A loop tyrosine just ahead of a Cys-Pro-Tyr-Cys motif marks the binding site modelled on Piso0_002136, a protein from Pichia sorbitophila. The binder is a helical miniprotein of 63 residues. All structures and outcomes here are computed by a structure prediction model, and none is measured.

Target sequence: MFEFIKSWFQAEPVPESIKTEVKSLVDTNNIMVFSKSYCPYCQSTKSLLDKYSKNYKVVELDEVDNGSVMQRALQEMTGQRTVPNVFINKKHIGGNSDLQSLQAKGALASLIK

Starting binder, the first lead: SEEKRELAELAKEYLEEELGIDLDEFFKKLTPDEIFEVFMLRMRTRDPRRVMRLIMERVREKQ

The two are predicted to dock like this:
């Protein structure tokens, strides 16, 4: 058990090329959603964004070759290890609960514009 | 027991890291034995969709 848990925490360093790729995705897309195809919270986030009829970029981390490394890069950049991981206009918004909270406050529409 | 709860918390941490999903809302409804069932499925499969389906199924059974 302890050796198993220790190996879980000893991931390889994130290559600079992957950090650059994640930053480029964030910088070139007004709404960037890092997602996993099996995540119910990710589906909720997509459903919310669909209401605004805006193009948003999705990367499904479970469906891309470097997805697990990209997720570690996101954790290093933002402190968030979970999906959905959402950026709007280059700013880290957070996950589904953060996005739902912004909508409840009436603040999401102005951020998306 | 205390040992069961402690091991279930470790399994939950592992599953959260593997899935990349906050499992708090799901797992607070599950017993330690059910959390171990999910953990054991994850050890037998590389398909995270099966793991998530099991989690959702066990949560539904509490309704």
């Amino acid at each position: 058990m302890f050796e198993f848990i220790k190996s879980w925490f000893q991931a390889e360093p994130v290559p600079e090329s992957i950090k650059t790729e994640v930053k480029s995705l964030v910088d070139t897309n007004n709404i960037m959603v890092f997602s996993k195809s099996y995540c119910p919270y990710c589906q909720s986030t997509k459903s919310l964004l669909d209401k605004y009829s805006k193009n948003y970029k999705v990367v499904e981390l479970d469906e891309v070759d470097n997805g697990s490394v990209m997720q570690r890069a996101l954790q290093e950049m933002t402190g968030q290890r979970t999906v959905p991981n959402v950026f709007i206009n280059k700013k880290h918004i957070g996950g589904n609960s953060d996005l739902q909270s912004l909508q409840a406050k009436g603040a999401l529409a102005s951020l998306i514009k | 027991s205390e040992e069961k709860r402690e091991l279930a918390e470790l399994a939950k941490e592992y599953l959260e890291e593997e899935l990349g999903i906050d499992l708090d809302e799901f797992f607070k409804k599950l017993t330690p034995d059910e959390i171990f069932e999910v953990f054991m499925l994850r050890m037998r499969t590389r398909d995270p969709r099966r793991v998530m389906r099991l989690i959702m199924e066990r949560v539904r059974e509490k309704q």

## Mutant 1

D22G, F39L and R49Q alter a loop aspartate grazing target Tyr41 and Thr82, a phenylalanine without stable target contact, and an arginine resting on target Tyr38. The combination is expected to reduce affinity greatly. The model cannot place the binder reliably, and the cause is unresolved.

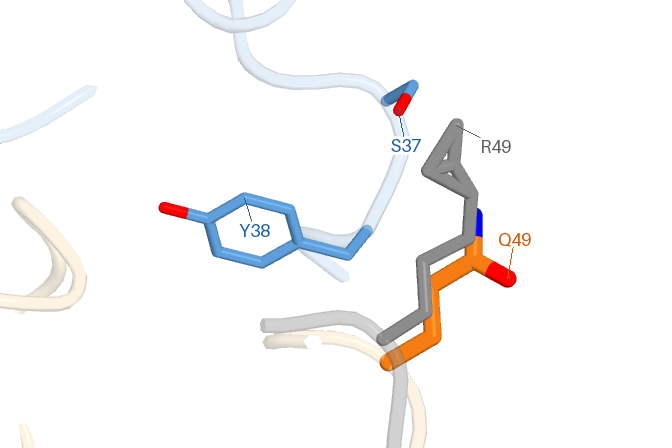
R49Q near target Ser37 and Tyr38, with the old side chain gray, the new orange and target residues blue. Dashes in these pictures mark polar contacts in a single prediction; the text goes by what most predictions agree on, which may be fewer bonds.

## Mutant 2

Y14I replaces a helix 1 tyrosine lying against target Trp8. Predicted binding is essentially unchanged, and the lead stays. Isoleucine touches target Ile5, Trp8 and Phe9, while binder Met56 reaches target Pro40. These added contacts bring no evident benefit.

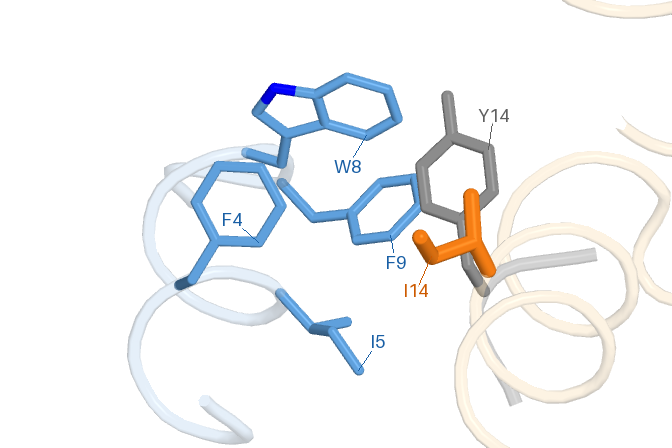
Y14I with target Phe4, Ile5, Trp8 and Phe9.

## Mutant 3

E13S and E16I remove helix 1 glutamates, of which only Glu16 brushes the target, at Arg81. R49Q again replaces the arginine on target Tyr38. The mutant is inferior by the score and has no dependable binding mode. R49Q is shared with mutant 1 but is never tested alone.

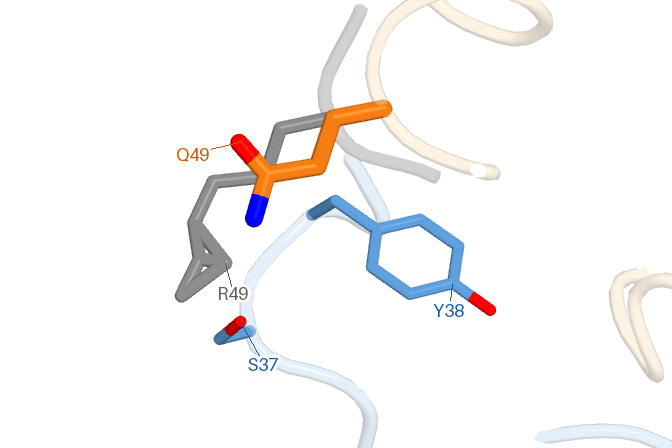
R49Q beside target Ser37 and Tyr38.

## Mutant 4

G20Q adds a side chain to a loop glycine whose backbone hydrogen-bonds to that of target Val83. This mutant is far less likely to bind, by the model, which finds no reliable placement. Glycine probably permits a close approach or backbone bend that glutamine cannot match.

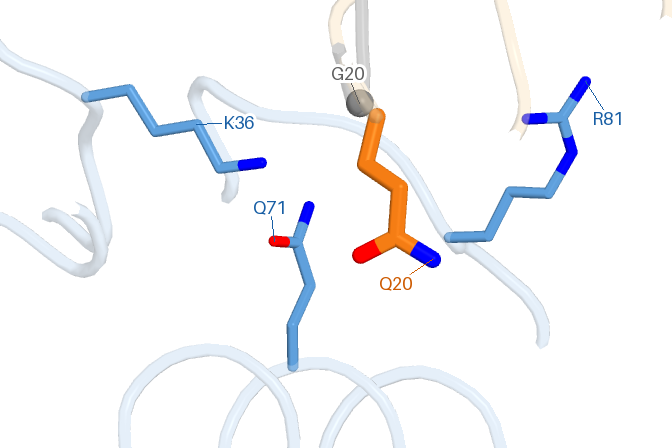
G20Q with target Lys36, Gln71 and Arg81.

## Mutant 5

I21F changes the next loop residue, which sits against target Tyr38, Cys39 and Tyr41. Predicted binding is improved, and this becomes the current lead. Phenylalanine keeps those partners and adds target Pro40, although binder Arg49 loses its packing against Tyr38. The broad ring probably covers this nonpolar patch more fully.

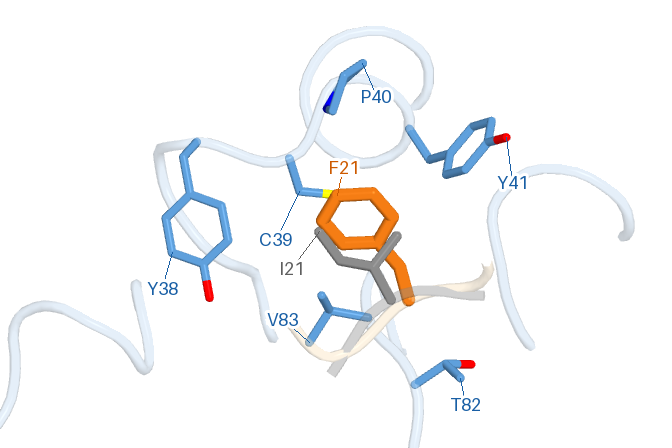
I21F among target Tyr38, Cys39, Pro40 and Tyr41.

## Mutant 6

Y14F, L19Q and R49H are combined. In the current lead, Tyr14 has no persistent target contact, and Arg49 only skims target Ser37, Tyr38 and Asp62. Leu19 lies against target Tyr38, with backbone hydrogen bonds to it and Lys36. The mutant is far inferior by the score, and its placement is uncertain. Losing the nonpolar leucine is a plausible cause.

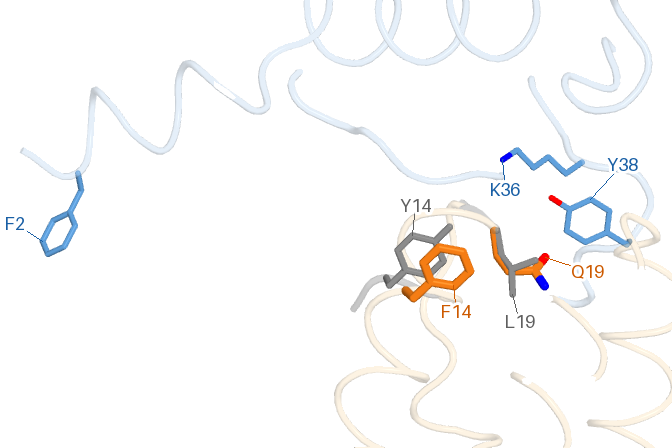
L19Q and Y14F with target Phe2, Lys36 and Tyr38.

## Mutant 7

L19S, F21Y and F26L alter the leucine on target Tyr38, the loop ring spanning target Tyr38 to Tyr41, and a helix 2 ring on target Pro40 and Tyr41. Predicted binding is sharply reduced. No credible complex emerges, perhaps because the nonpolar core of the interface becomes both smaller and more polar.

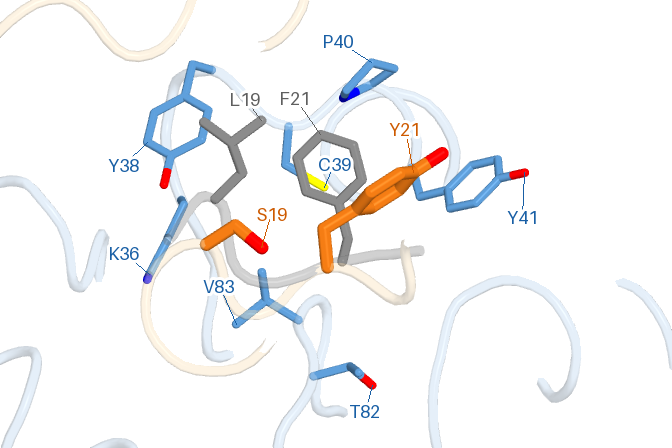
F21Y and L19S with target Lys36 and Tyr38 through Tyr41.

## Mutant 8

L19Y alone replaces the leucine that meets target Lys36 and Tyr38. It is expected to reduce affinity greatly. Tyrosine still touches Tyr38 and keeps the backbone hydrogen bond to Lys36, but loses the one to Tyr38. Its bulk may push the binder backbone out of position.

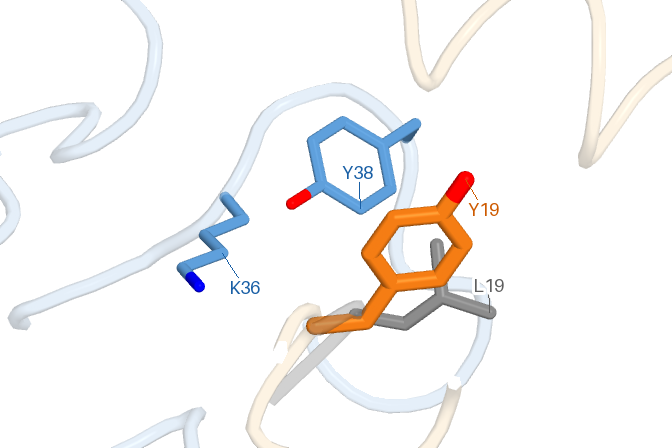
L19Y beside target Lys36 and Tyr38.

## Mutant 9

E17W replaces a glutamate salt-bridged to target Arg81, E18D shortens one grazing target Lys36 and Tyr38, and R49K swaps the arginine skimming Tyr38. The mutant is superior by the score and becomes the current lead.

Trp17 lies against target Phe9 and Arg81, with a backbone hydrogen bond to the latter, and Asp18 makes one to target Lys36. Lys49 rests on target Tyr38 and pairs with Glu63. Tryptophan often stacks well against arginine, but any of these mutations could supply the gain.

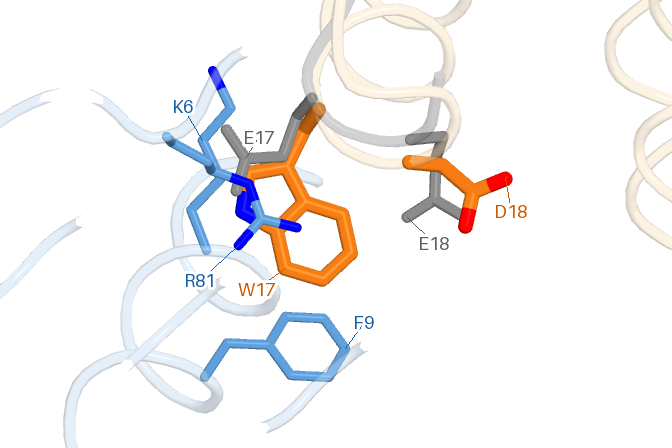
E17W and E18D with target Lys6, Phe9 and Arg81.

## Mutant 10

L10F, E25R and P48S change residues that respectively touch target Phe2, hydrogen-bond to target Tyr41 and lie on target Tyr38. The model rates binding about equally likely, so the lead stays. Each replacement keeps its partner, though Arg25 packs without the hydrogen bond, suggesting that this bond is dispensable.

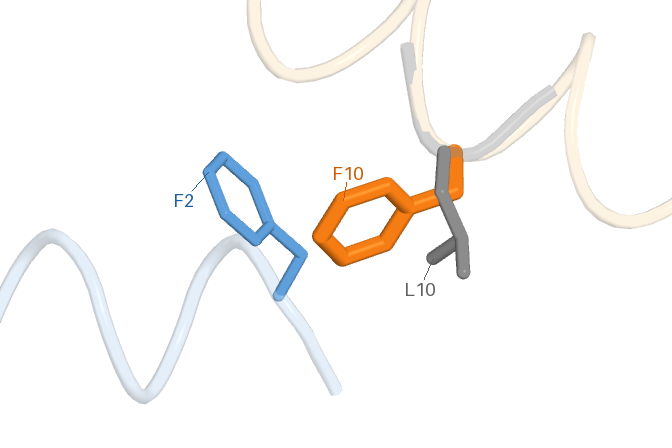
L10F beside target Phe2.

## Mutant 11

D18E, E25I and K49P affect the backbone bond to target Lys36, the hydrogen bond to target Tyr41, and the lysine meeting target Tyr38 and Glu63. Predicted binding is greatly reduced. Glu18 keeps its bond, Ile25 only grazes Tyr41, and Pro49 touches Tyr38 without a salt bridge. Proline may also distort helix 4, though its effect is not isolated.

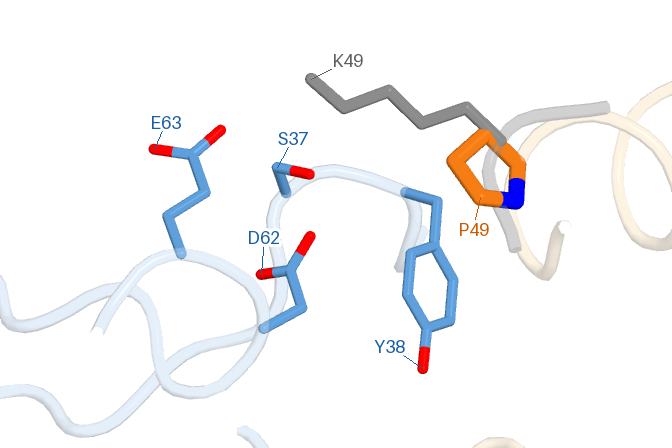
K49P with target Ser37, Tyr38, Asp62 and Glu63.

## Mutant 12

E13Y and F39M change residues without lasting target contacts, while F21Y adds a hydroxyl to the ring covering target Tyr38 through Tyr41. The mutant is much less likely to bind, by the model, and has no reliable placement. As in mutant 7, burying that hydroxyl may be costly, but other mutations cloud both tests.

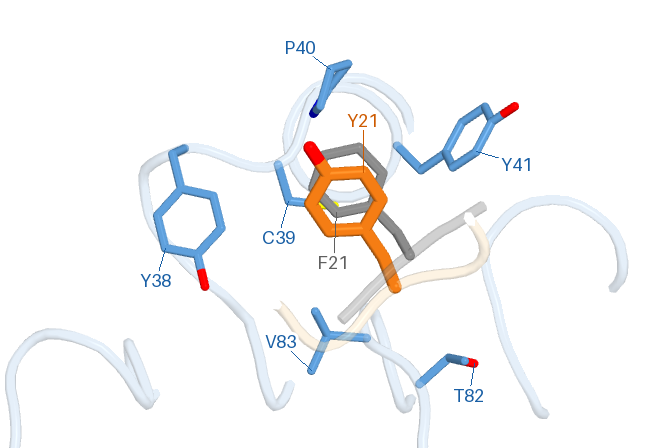
F21Y among target Tyr38, Cys39, Pro40 and Tyr41.

## Mutant 13

A11N, E25P and P48I replace an alanine with no regular target partner, the glutamate bonded to target Tyr41, and the proline on target Tyr38. The result is far inferior by the score, with no trustworthy complex. Proline may disrupt helix 2, and asparagine is also a poorer helix former than alanine.

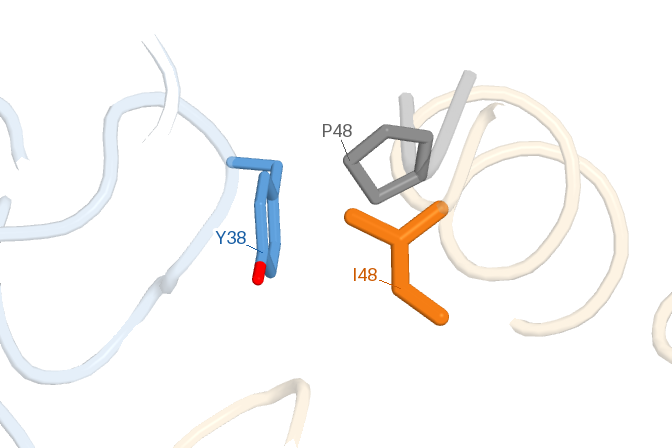
P48I near target Tyr38, with the mutant overlaid on the earlier design's pose.

## Mutant 14

L10Q, A11S and L19F alter the leucine on target Phe2, the neighboring alanine, and the leucine at target Lys36 and Tyr38. Predicted binding is reduced. Gln10 and Ser11 hold no contacts, and binder Phe26 leaves target Tyr41. Phe19 touches Tyr38 but, like tyrosine earlier, lacks the backbone bond to it, again suggesting that a ring fits poorly.

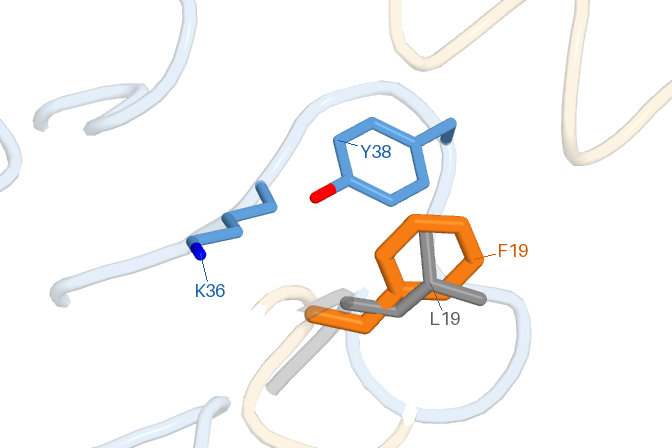
L19F beside target Lys36 and Tyr38.

## Mutant 15

A11L enlarges the helix 1 alanine, which has no stable target contact. Predicted binding is about unchanged, and the mutation is not kept. Leucine finds no lasting partner either, and binder Lys49 loses its packing on target Tyr38 at no evident cost.

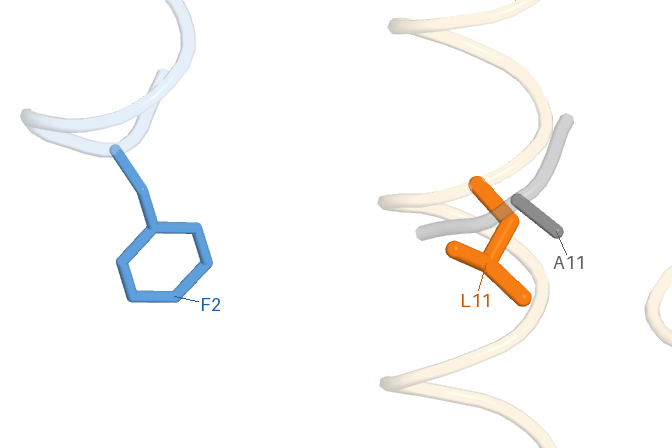
A11L with target Phe2.

## Mutant 16

A11N, L19A and E25R change the same alanine, the leucine on target Tyr38 and the glutamate bonded to target Tyr41. Together they are expected to reduce affinity sharply, and the binding mode becomes uncertain. E25R was tolerated in mutant 10, so suspicion falls on lost leucine packing or on A11N.

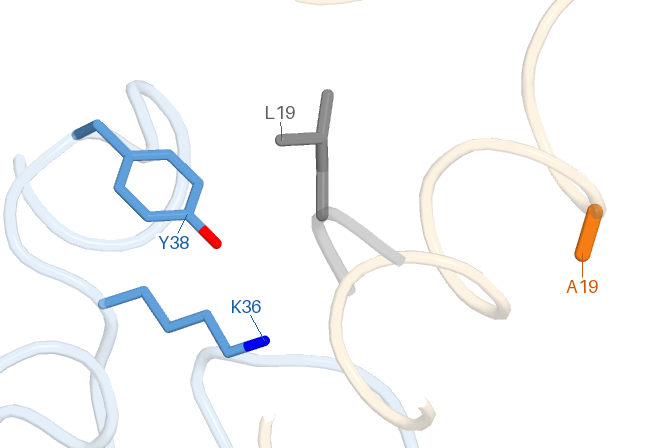
L19A near target Lys36 and Tyr38, with the mutant overlaid on the earlier design's pose.

## Mutant 17

E9K reverses a charge with no stable target partner, D22E lengthens the aspartate grazing target Tyr41, and P48I replaces the proline on target Tyr38. This mutant is more likely to bind, by the model, and becomes the current lead.

Lys9 remains unpaired, Glu22 still grazes Tyr41, and Ile48 lies against Tyr38. Binder Leu10 and Trp17 leave target Phe2 and Phe9, and Asp18 loses its bond to target Lys36. These contacts do not explain the gain, although P48I now seems an unlikely cause of the loss in mutant 13.

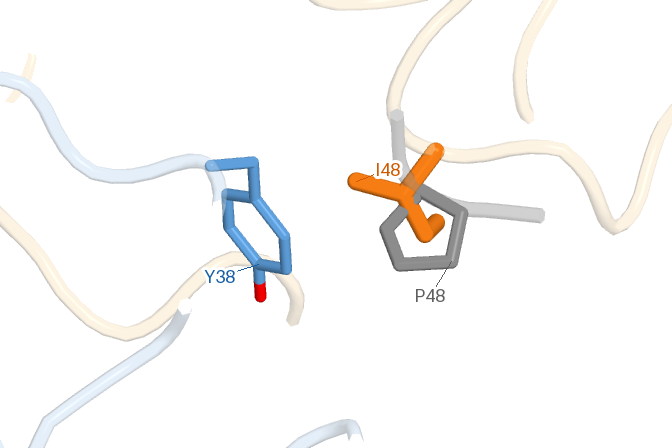
P48I beside target Tyr38.

## Mutant 18

F26Y adds a hydroxyl to the helix 2 ring on target Pro40 and Tyr41. Predicted binding is reduced, so the lead stays. Tyrosine keeps both partners, and binder Leu19 gains a backbone bond to target Lys36. The contacts leave the decline unexplained, though the hydroxyl may be costly to desolvate.

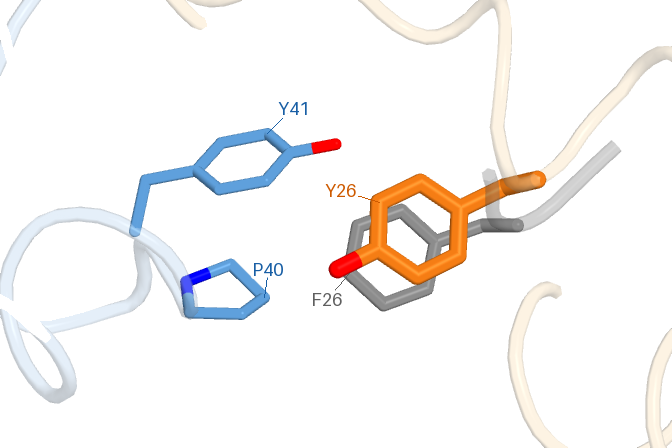
F26Y against target Pro40 and Tyr41.

## The final design

Mutant 17 is the best overall, carrying E9K, E17W, E18D, I21F, D22E, P48I and R49K. It is far superior to the start by the score, and its interface is predicted with confidence.

Final binder: SEEKRELAKLAKEYLEWDLGFELDEFFKKLTPDEIFEVFMLRMRTRDIKRVMRLIMERVREKQ

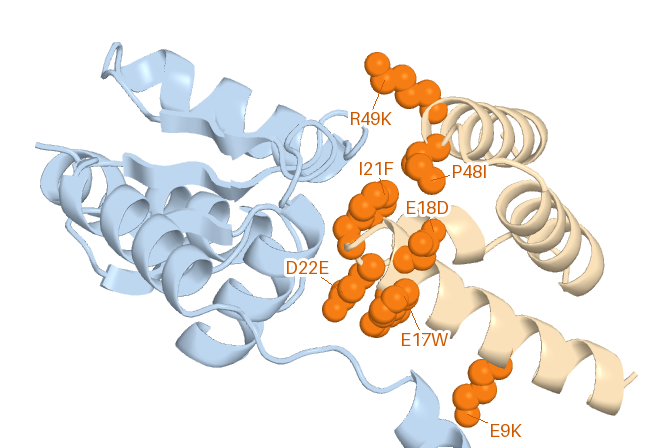
The final complex, with the target pale blue, the binder pale orange and side chains that differ from the start as orange spheres.

## What the predictions favor

The predictions favor nonpolar coverage of target Tyr38 through Tyr41. Binder Phe21 spans this stretch, Phe26 covers Pro40 and Tyr41, and Met52, which was never varied, meets Tyr38 and Pro40. Leu19 and Ile48 also lie on Tyr38, with position 48 appearing the more tolerant.

Backbone hydrogen bonds link binder Leu19 to target Tyr38, Gly20 to Val83, and Trp17 to Arg81. The model prefers leucine at 19 and glycine at 20, while tryptophan can replace the salt bridge at 17. Contacts with the target's N-terminal segment appear optional.

The clearest changes to avoid are glutamine at binder position 20 and tyrosine at 19 or 26. Tyrosine at 21, proline at 25 or 49, and small, polar or phenylalanine side chains at 19 are also disfavored, although that evidence comes only from combined mutations.